An arginine on one of the target's helices is our landmark, because it offers a binder two things at once: a positive tip to pair with and a long hydrocarbon stem to lean against. It belongs to a DUF6434 domain-containing protein from Oxalobacteraceae.

Here is the target: MEFDWHGGIISRHTVVDVHYRNTQNVRRFLLAQCGPQFTFQRDFMAWIRDGAAKTMGDVADEWLRRHRIAR

And here is our starting minibinder, 91 residues long: SLPKRYISPKEAKEKLKKLREAVEKLKKRPGLSKRKKRIIKHIEKDAKKVEKLIEKLEKKRGKMSKEERQEVIEEIIDLLEIMDVNILWVE

A model of the two together, with the target as the first chain:
């Protein structure tokens, strides 16, 4: 039984598997983890596609690393 | 706080049209995997939702609070962005 990327509960431990989909559910999770400046970006989503990330926590951390917020 | 995002109904229609045209070109490709076909189905569902949200903005203009209108506008923007990255994943 595959994870439901549209309605399943995403946590930092959720594995980015072969069934991953770019969804509003994913957007909501990443907004919560990364802050209101998170947006889907083609180069970042291509990085997710290419298998570099392991969990959704890793995805959020990588976005934050790439997009450091000035204080 | 961050500035509120905006798109007019006209701009949203133009973006939606371009995304639908891109999807139609992708559908004509031979050898699409089951995975890519499922992504296309999701893009098409999102397109229908954007279309309905634009209709809501146009038909219920005087019947929506400022807050409700802003929520619909931001949902349209979110869905258009999701469609674009899903098109990338099929390309």
């Amino acid at each position: 039984m595959e994870f439901d990327w549209h309605g399943g509960i995403i946590s930092r431990h959720t594995v980015v598997d072969v069934h991953y989909r770019n969804t509003q559910n994913v957007r909501r999770f990443l907004l919560a983890q990364c802050g209101p400046q998170f947006t889907f970006q083609r180069d970042f989503m291509a990085w997710i596609r290419d298998g570099a990330a392991k969990t959704m926590g890793d995805v959020a951390d990588e976005w934050l690393r790439r997009h450091r917020i000035a204080r | 706080s961050l500035p509120k995002r905006y798109i007019s109904p006209k701009e949203a229609k133009e973006k939606l049209k371009k995304l639908r045209e891109a999807v139609e070109k992708l559908k004509k490709r031979p050898g699409l995997s089951k995975r890519k076909k499922r992504i296309i189905k999701h893009i098409e569902k999102d397109a229908k939702k954007v279309e309905k949200l634009i209709e809501k903005l146009e038909k219920k203009r005087g019947k929506m609070s400022k807050e409700e209108r802003q929520e619909v506008i931001e949902e349209i923007i979110d869905l258009l962005e999701i469609m674009d990255v899903n098109i990338l994943w099929v390309e």

Every structure and every effect on binding that follows comes from computation, with none measured in the laboratory.

That arginine is Arg42, and the binder meets it with its third helix. The same helix lies across the target's hydrophobic Phe40 and Met45 and reaches its Asn22 and Arg27. The binder's second helix and opening loop add further contacts. Each step makes its replacements in the running best and is judged against it.

We begin with Asp84Pro, in the third helix, where the aspartate rests against the target's Arg42 and forms a salt bridge with it. The variant is inferior by the score, and its position on the target is uncertain. Proline removes the charge and tends to disrupt helices, and either could be responsible.

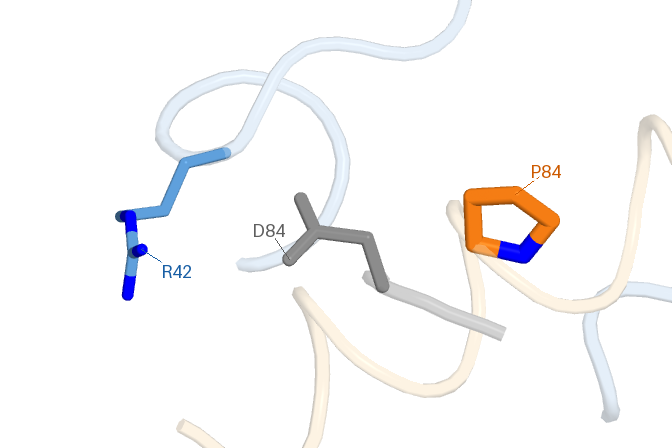
Asp84Pro beside target Arg42, with the old side chain in gray, the new one in orange and the target in blue. In every panel, a dashed line is a polar contact in that particular model; a bond that most other predictions lack is treated as absent in the text.

Next comes Arg5Phe, in the opening loop. This binder arginine sits near the target's Arg27, positive beside positive. By the score, the result is far inferior. No reliable binding arrangement emerges, and the contacts don't explain why removing an apparent repulsion should cost so much.

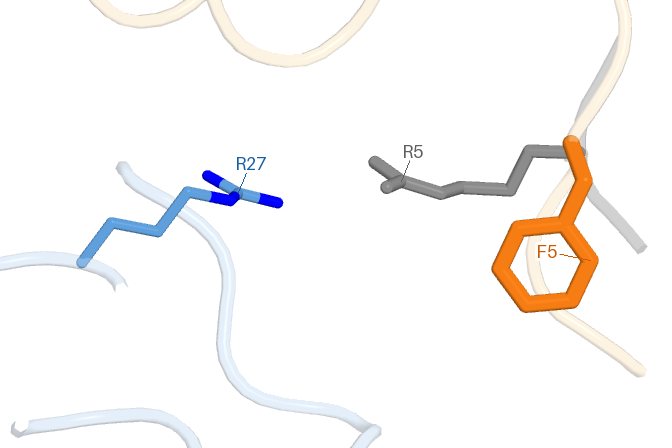
Arg5Phe near target Arg27, with the variant laid onto the earlier design's pose.

Leu88Gly removes a third-helix side chain that leans on the target's Arg42. This design is superior by the score and becomes the running best. Glycine only grazes target Arg42 and Arg49, while binder Val85 now settles against Arg42 and binder Arg35 loses its hydrogen bond to the backbone of target Val18. Glycine usually destabilizes a helix, so perhaps the extra room lets the neighbouring side chains fit better here.

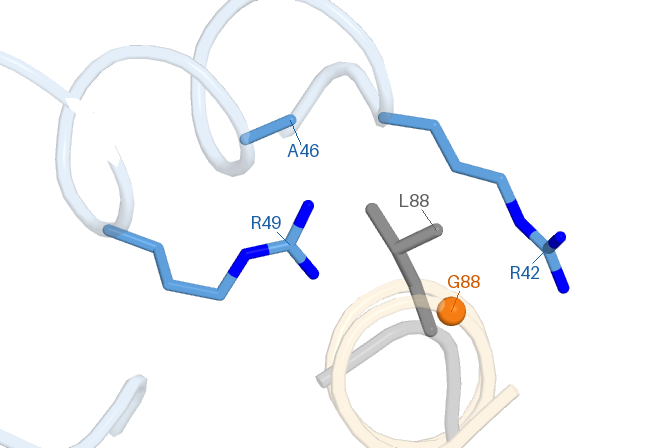
Leu88Gly with target Arg42, Ala46 and Arg49.

Next door, Ile87Arg replaces an isoleucine that only brushes the target's Arg42. The score marks it as far inferior, and the complex cannot be modelled with confidence. A new positive charge near Arg42 may be repelled, or the isoleucine may support the binder's own fold.

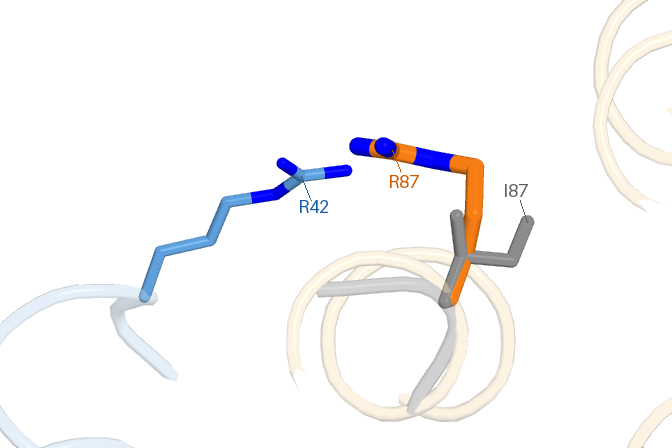
Ile87Arg near target Arg42, overlaid on the earlier pose.

Now take Ile82Asp. In the third helix, this isoleucine nestles against Thr23, Gln24 and Phe40 of the target. The replacement proves far inferior by the score, leaving no dependable placement. A likely reason is the cost of taking a charged group out of water and pressing it against an aromatic ring.

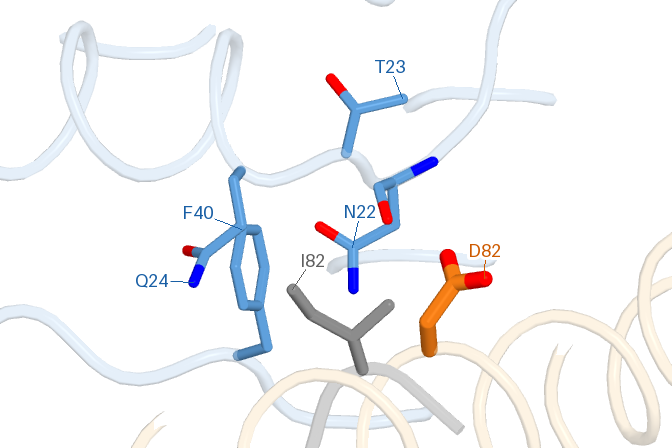
Ile82Asp among target Asn22, Thr23, Gln24 and Phe40.

Glu81Lys reverses the charge of a third-helix residue that forms a salt bridge with the target's Arg27. The outcome is far inferior by the score. The binder's position is unresolved, but an attraction has plausibly become a repulsion.

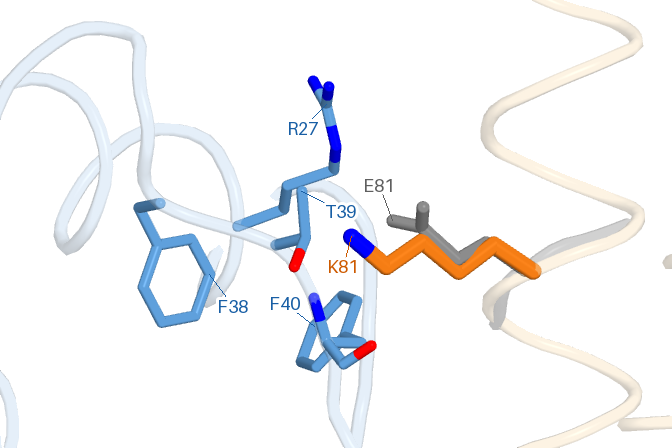
Glu81Lys with target Arg27, Thr39 and Phe40, superimposed on the earlier pose.

With Trp89Phe we move to the end of the third helix. The tryptophan touches the target's Tyr20, Asn22, Met45 and Arg49, and donates a hydrogen bond to the Met45 backbone. Phenylalanine is superior by the score, and joins Gly88 in the running best. It gives up that bond but keeps those neighbours and adds target Arg21. Hydrogen bonds also appear from binder Arg35 to the target's Val18 backbone, from binder His42 to target Arg21, and between the binder's Gly88 backbone and target Arg49. The smaller ring may let the whole binder seat more comfortably.

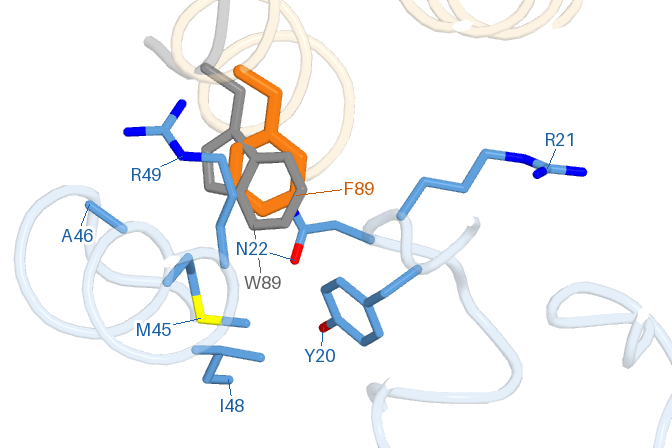
Trp89Phe among target Tyr20, Arg21, Asn22, Met45 and Arg49.

The following step is a pair, Leu2Met/Asp78Arg. The loop leucine touches the target's Pro36, while the third-helix aspartate lies against target Gln24 and Arg27, forming a salt bridge with the latter. Together they are far inferior by the score, and no trustworthy complex results. Facing Arg27 with another arginine is the natural suspect, though we cannot separate the two replacements.

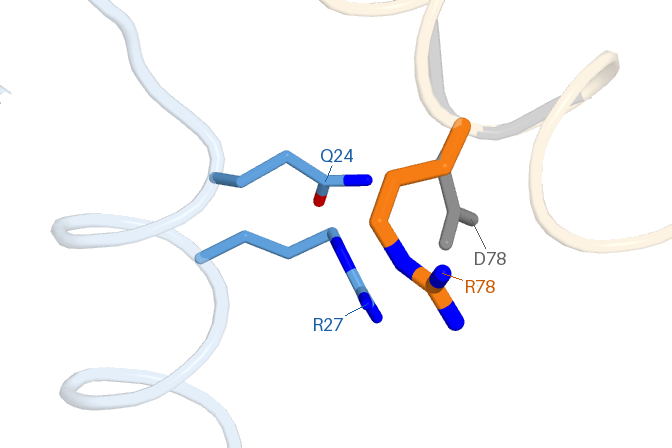
Asp78Arg beside target Gln24 and Arg27, placed on the earlier pose.

Glu91Asp shortens the binder's terminal residue, which forms a salt bridge with the target's Arg42. By the score it is inferior. The aspartate makes no lasting contact with the target, which suggests that the charge needs glutamate's extra carbon to reach its partner.

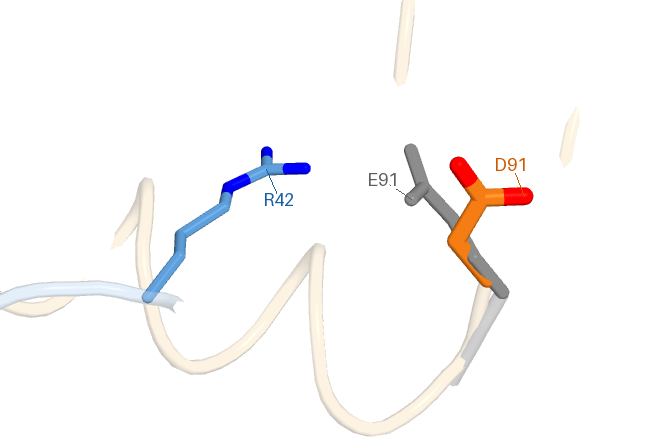
Glu91Asp with target Arg42.

Ile82Ala trims the side chain that sits against the target's Thr23, Gln24 and Phe40. This variant comes out far inferior by the score, with no convincing docked position. Alanine brings no charge, so the loss of hydrophobic bulk could account for both this result and the one with aspartate.

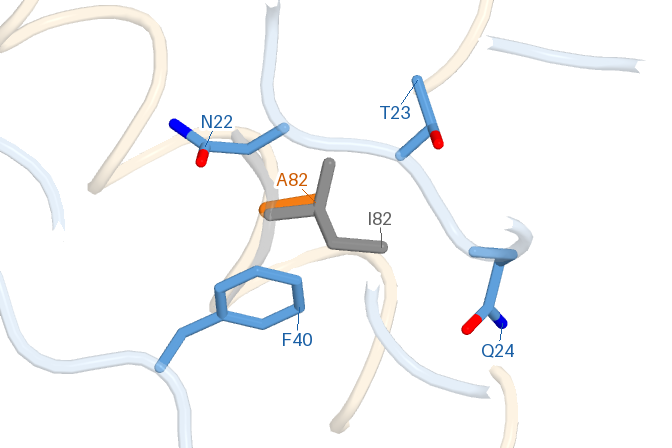
Ile82Ala with target Thr23, Gln24 and Phe40, shown in the earlier pose.

Ile82Leu/Asn86Ile changes that same isoleucine along with an asparagine one turn away, which hydrogen-bonds to both the backbone and the side chain of target Asn22. The pair is far inferior by the score, and its placement is doubtful. Leucine keeps the bulk but branches differently, and isoleucine cannot make asparagine's side-chain hydrogen bonds. Either or both may matter.

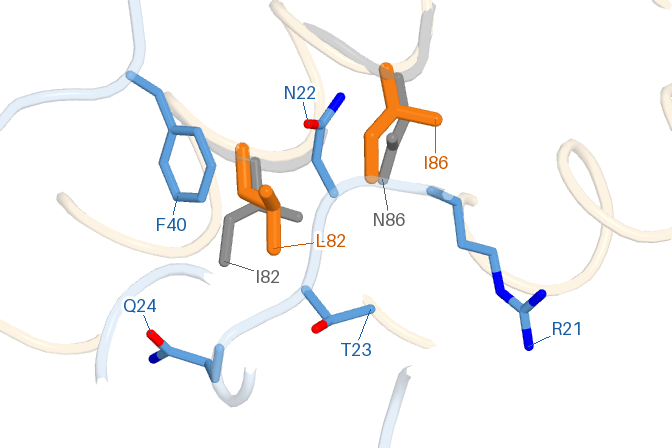
Ile82Leu/Asn86Ile with target Asn22, Thr23, Gln24 and Phe40, laid over the earlier pose.

Over on the second helix, Arg35Tyr replaces the arginine that hydrogen-bonds to the backbone of target Val18. We get a far inferior design by the score, without a settled binding geometry. A rigid ring probably cannot deliver a hydrogen bond where the long, flexible arginine does.

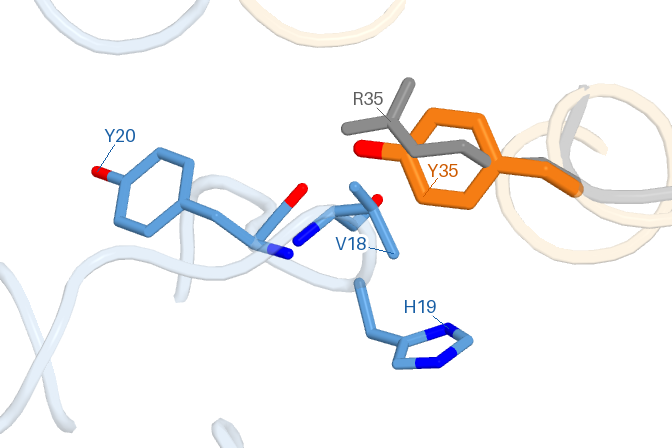
Arg35Tyr near target Val18, His19 and Tyr20, overlaid on the earlier pose.

Arg35Phe puts a ring with no hydroxyl at that same contact with target Val18. It too is far inferior by the score and cannot be placed reliably. The two results suggest that this spot favors arginine's reach, charge or hydrogen bonding over aromatic bulk.

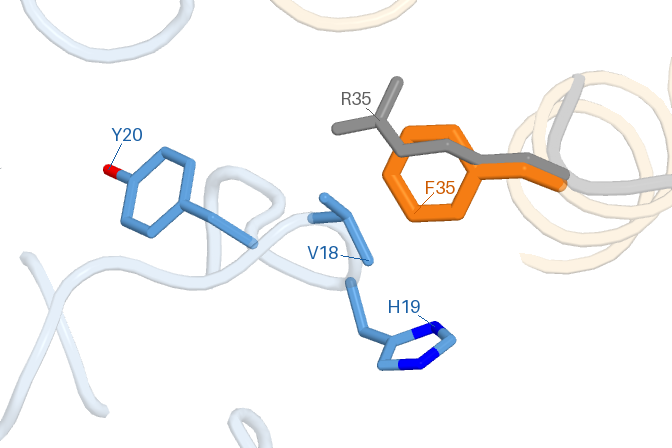
Arg35Phe near target Val18, His19 and Tyr20, superimposed on the earlier pose.

Now consider Lys4Pro/His42Tyr. The lysine, in the opening loop, has no persistent contact with the target. The binder's His42, in the second helix, touches target His6 and Arg21 and hydrogen-bonds to that arginine. The combination is superior by the score, so both enter the running best. Proline likewise makes no lasting contact, and tyrosine rests on Arg21 without the hydrogen bond or the His6 contact. Proline might stiffen the loop, and tyrosine might offer the arginine a broader face, but neither can take the credit alone.

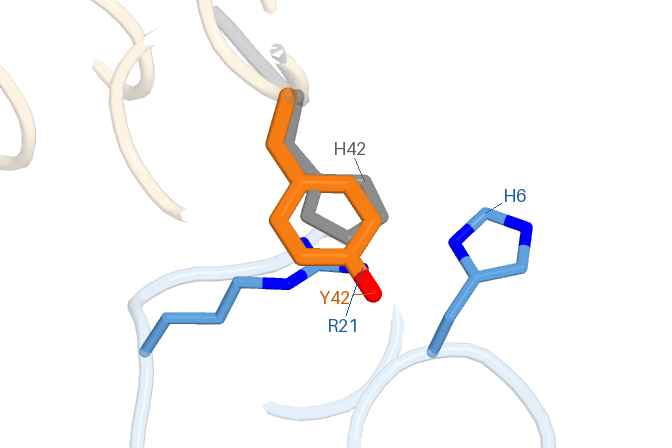
His42Tyr with target His6 and Arg21.

Phe89Gln puts a polar side chain where the ring lies against the target's Tyr20, Asn22, Met45 and Arg49. The score finds it far inferior. Glutamine hydrogen-bonds to the Met45 backbone, as tryptophan did, but the ring's packing is gone. Elsewhere, binder Arg35 nears the like charge of target Arg21, binder Tyr42 meets target His6, and binder Arg38 loses a salt bridge with target Glu2. Across the three residues seen at position 89, a well-fitting ring seems to count for more than that hydrogen bond.

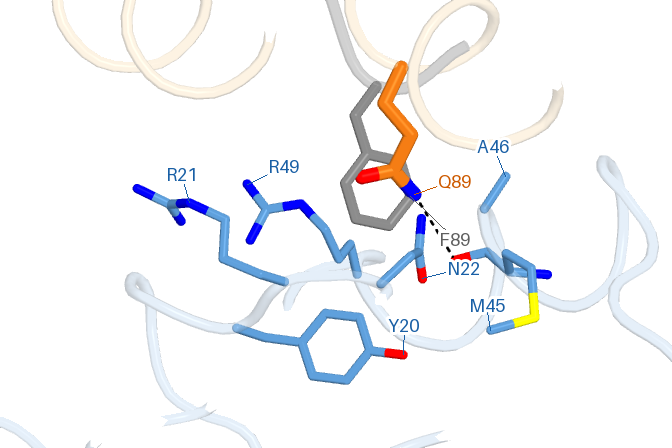
Phe89Gln among target Tyr20, Asn22, Met45 and Arg49.

Gly88Leu restores the original residue where glycine only skims the target's Arg42 and Arg49. It is superior by the score and is carried forward. Leucine now lies against target Arg42, Met45, Ala46 and Arg49, with its backbone hydrogen-bonded to Arg49. Binder Val85 gains a backbone hydrogen bond to target Asn22, which binder Phe89 no longer leans on, and binder Arg35 closes against target Val18.

Why should removing leucine help earlier and restoring it help now? Its surroundings have changed. Beside Trp89 it rested only on Arg42, and the smaller Phe89 may allow a fuller fit, although the replacements at binder positions 4 and 42 could also contribute.

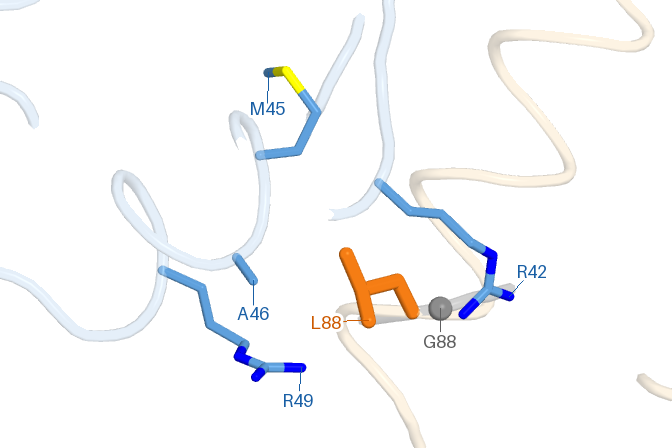
Gly88Leu with target Arg42, Met45, Ala46 and Arg49.

Leu2Ile alters the branching of the loop residue that touches the target's Pro36. The two designs are about level by the score, and the running best keeps its leucine. Isoleucine reaches target Gln37 as well as Pro36, but that extra contact apparently adds little.

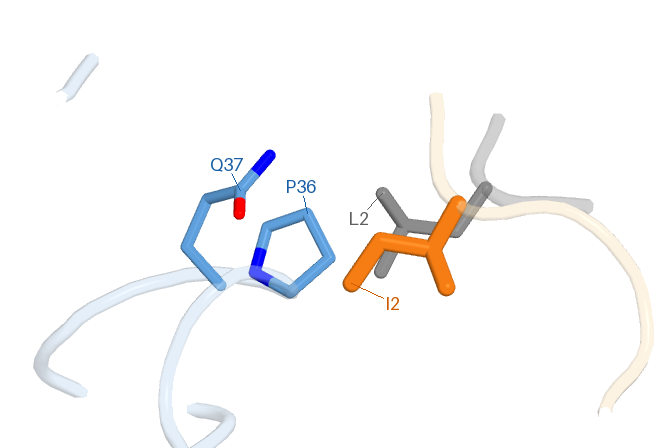
Leu2Ile beside target Pro36 and Gln37.

The best design overall is therefore Lys4Pro/His42Tyr/Trp89Phe, with leucine back at position 88. It is far superior to the start by the score, and its interface is predicted with confidence.

Its sequence is: SLPPRYISPKEAKEKLKKLREAVEKLKKRPGLSKRKKRIIKYIEKDAKKVEKLIEKLEKKRGKMSKEERQEVIEEIIDLLEIMDVNILFVE

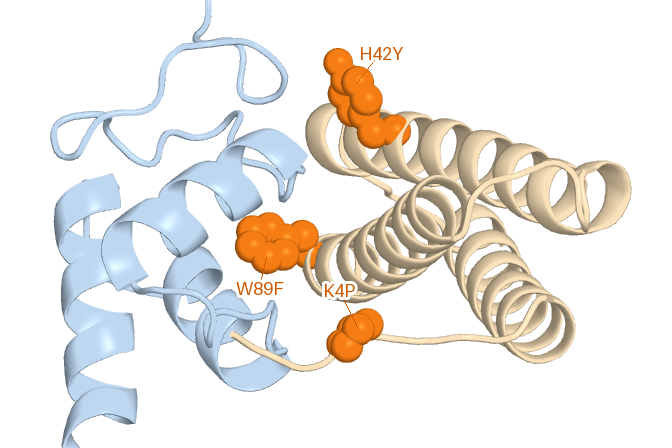
The whole final complex, with the target pale blue, the binder pale orange and the side chains of Lys4Pro/His42Tyr/Trp89Phe as orange spheres.

So what does this target want? The predictions favor a third helix with a hydrophobic face: isoleucine at 82 against target Phe40, phenylalanine at 89 against target Tyr20 and Met45, and, in that setting, leucine at 88. Binder Val85 and Asn86 complete the face around target Asn22, though neither is tested alone.

Around that face, they favor acidic side chains. Binder Asp84 and the long Glu91 pair with target Arg42, and binder Asp78 with target Arg27. Binder Glu81 first pairs with Arg27 too, and ends up hydrogen-bonded to target Thr39. Beyond that helix, they favor keeping the binder's Arg35 and Arg5, and taking Pro4 and Tyr42 together.

For predicted binding, avoid new positive charges on the third helix, proline at 84, a shorter acid at 91, and rings at 5 or 35. Avoid a small or charged residue at 82, too, and don't trade the ring at 89 for a hydrogen bond.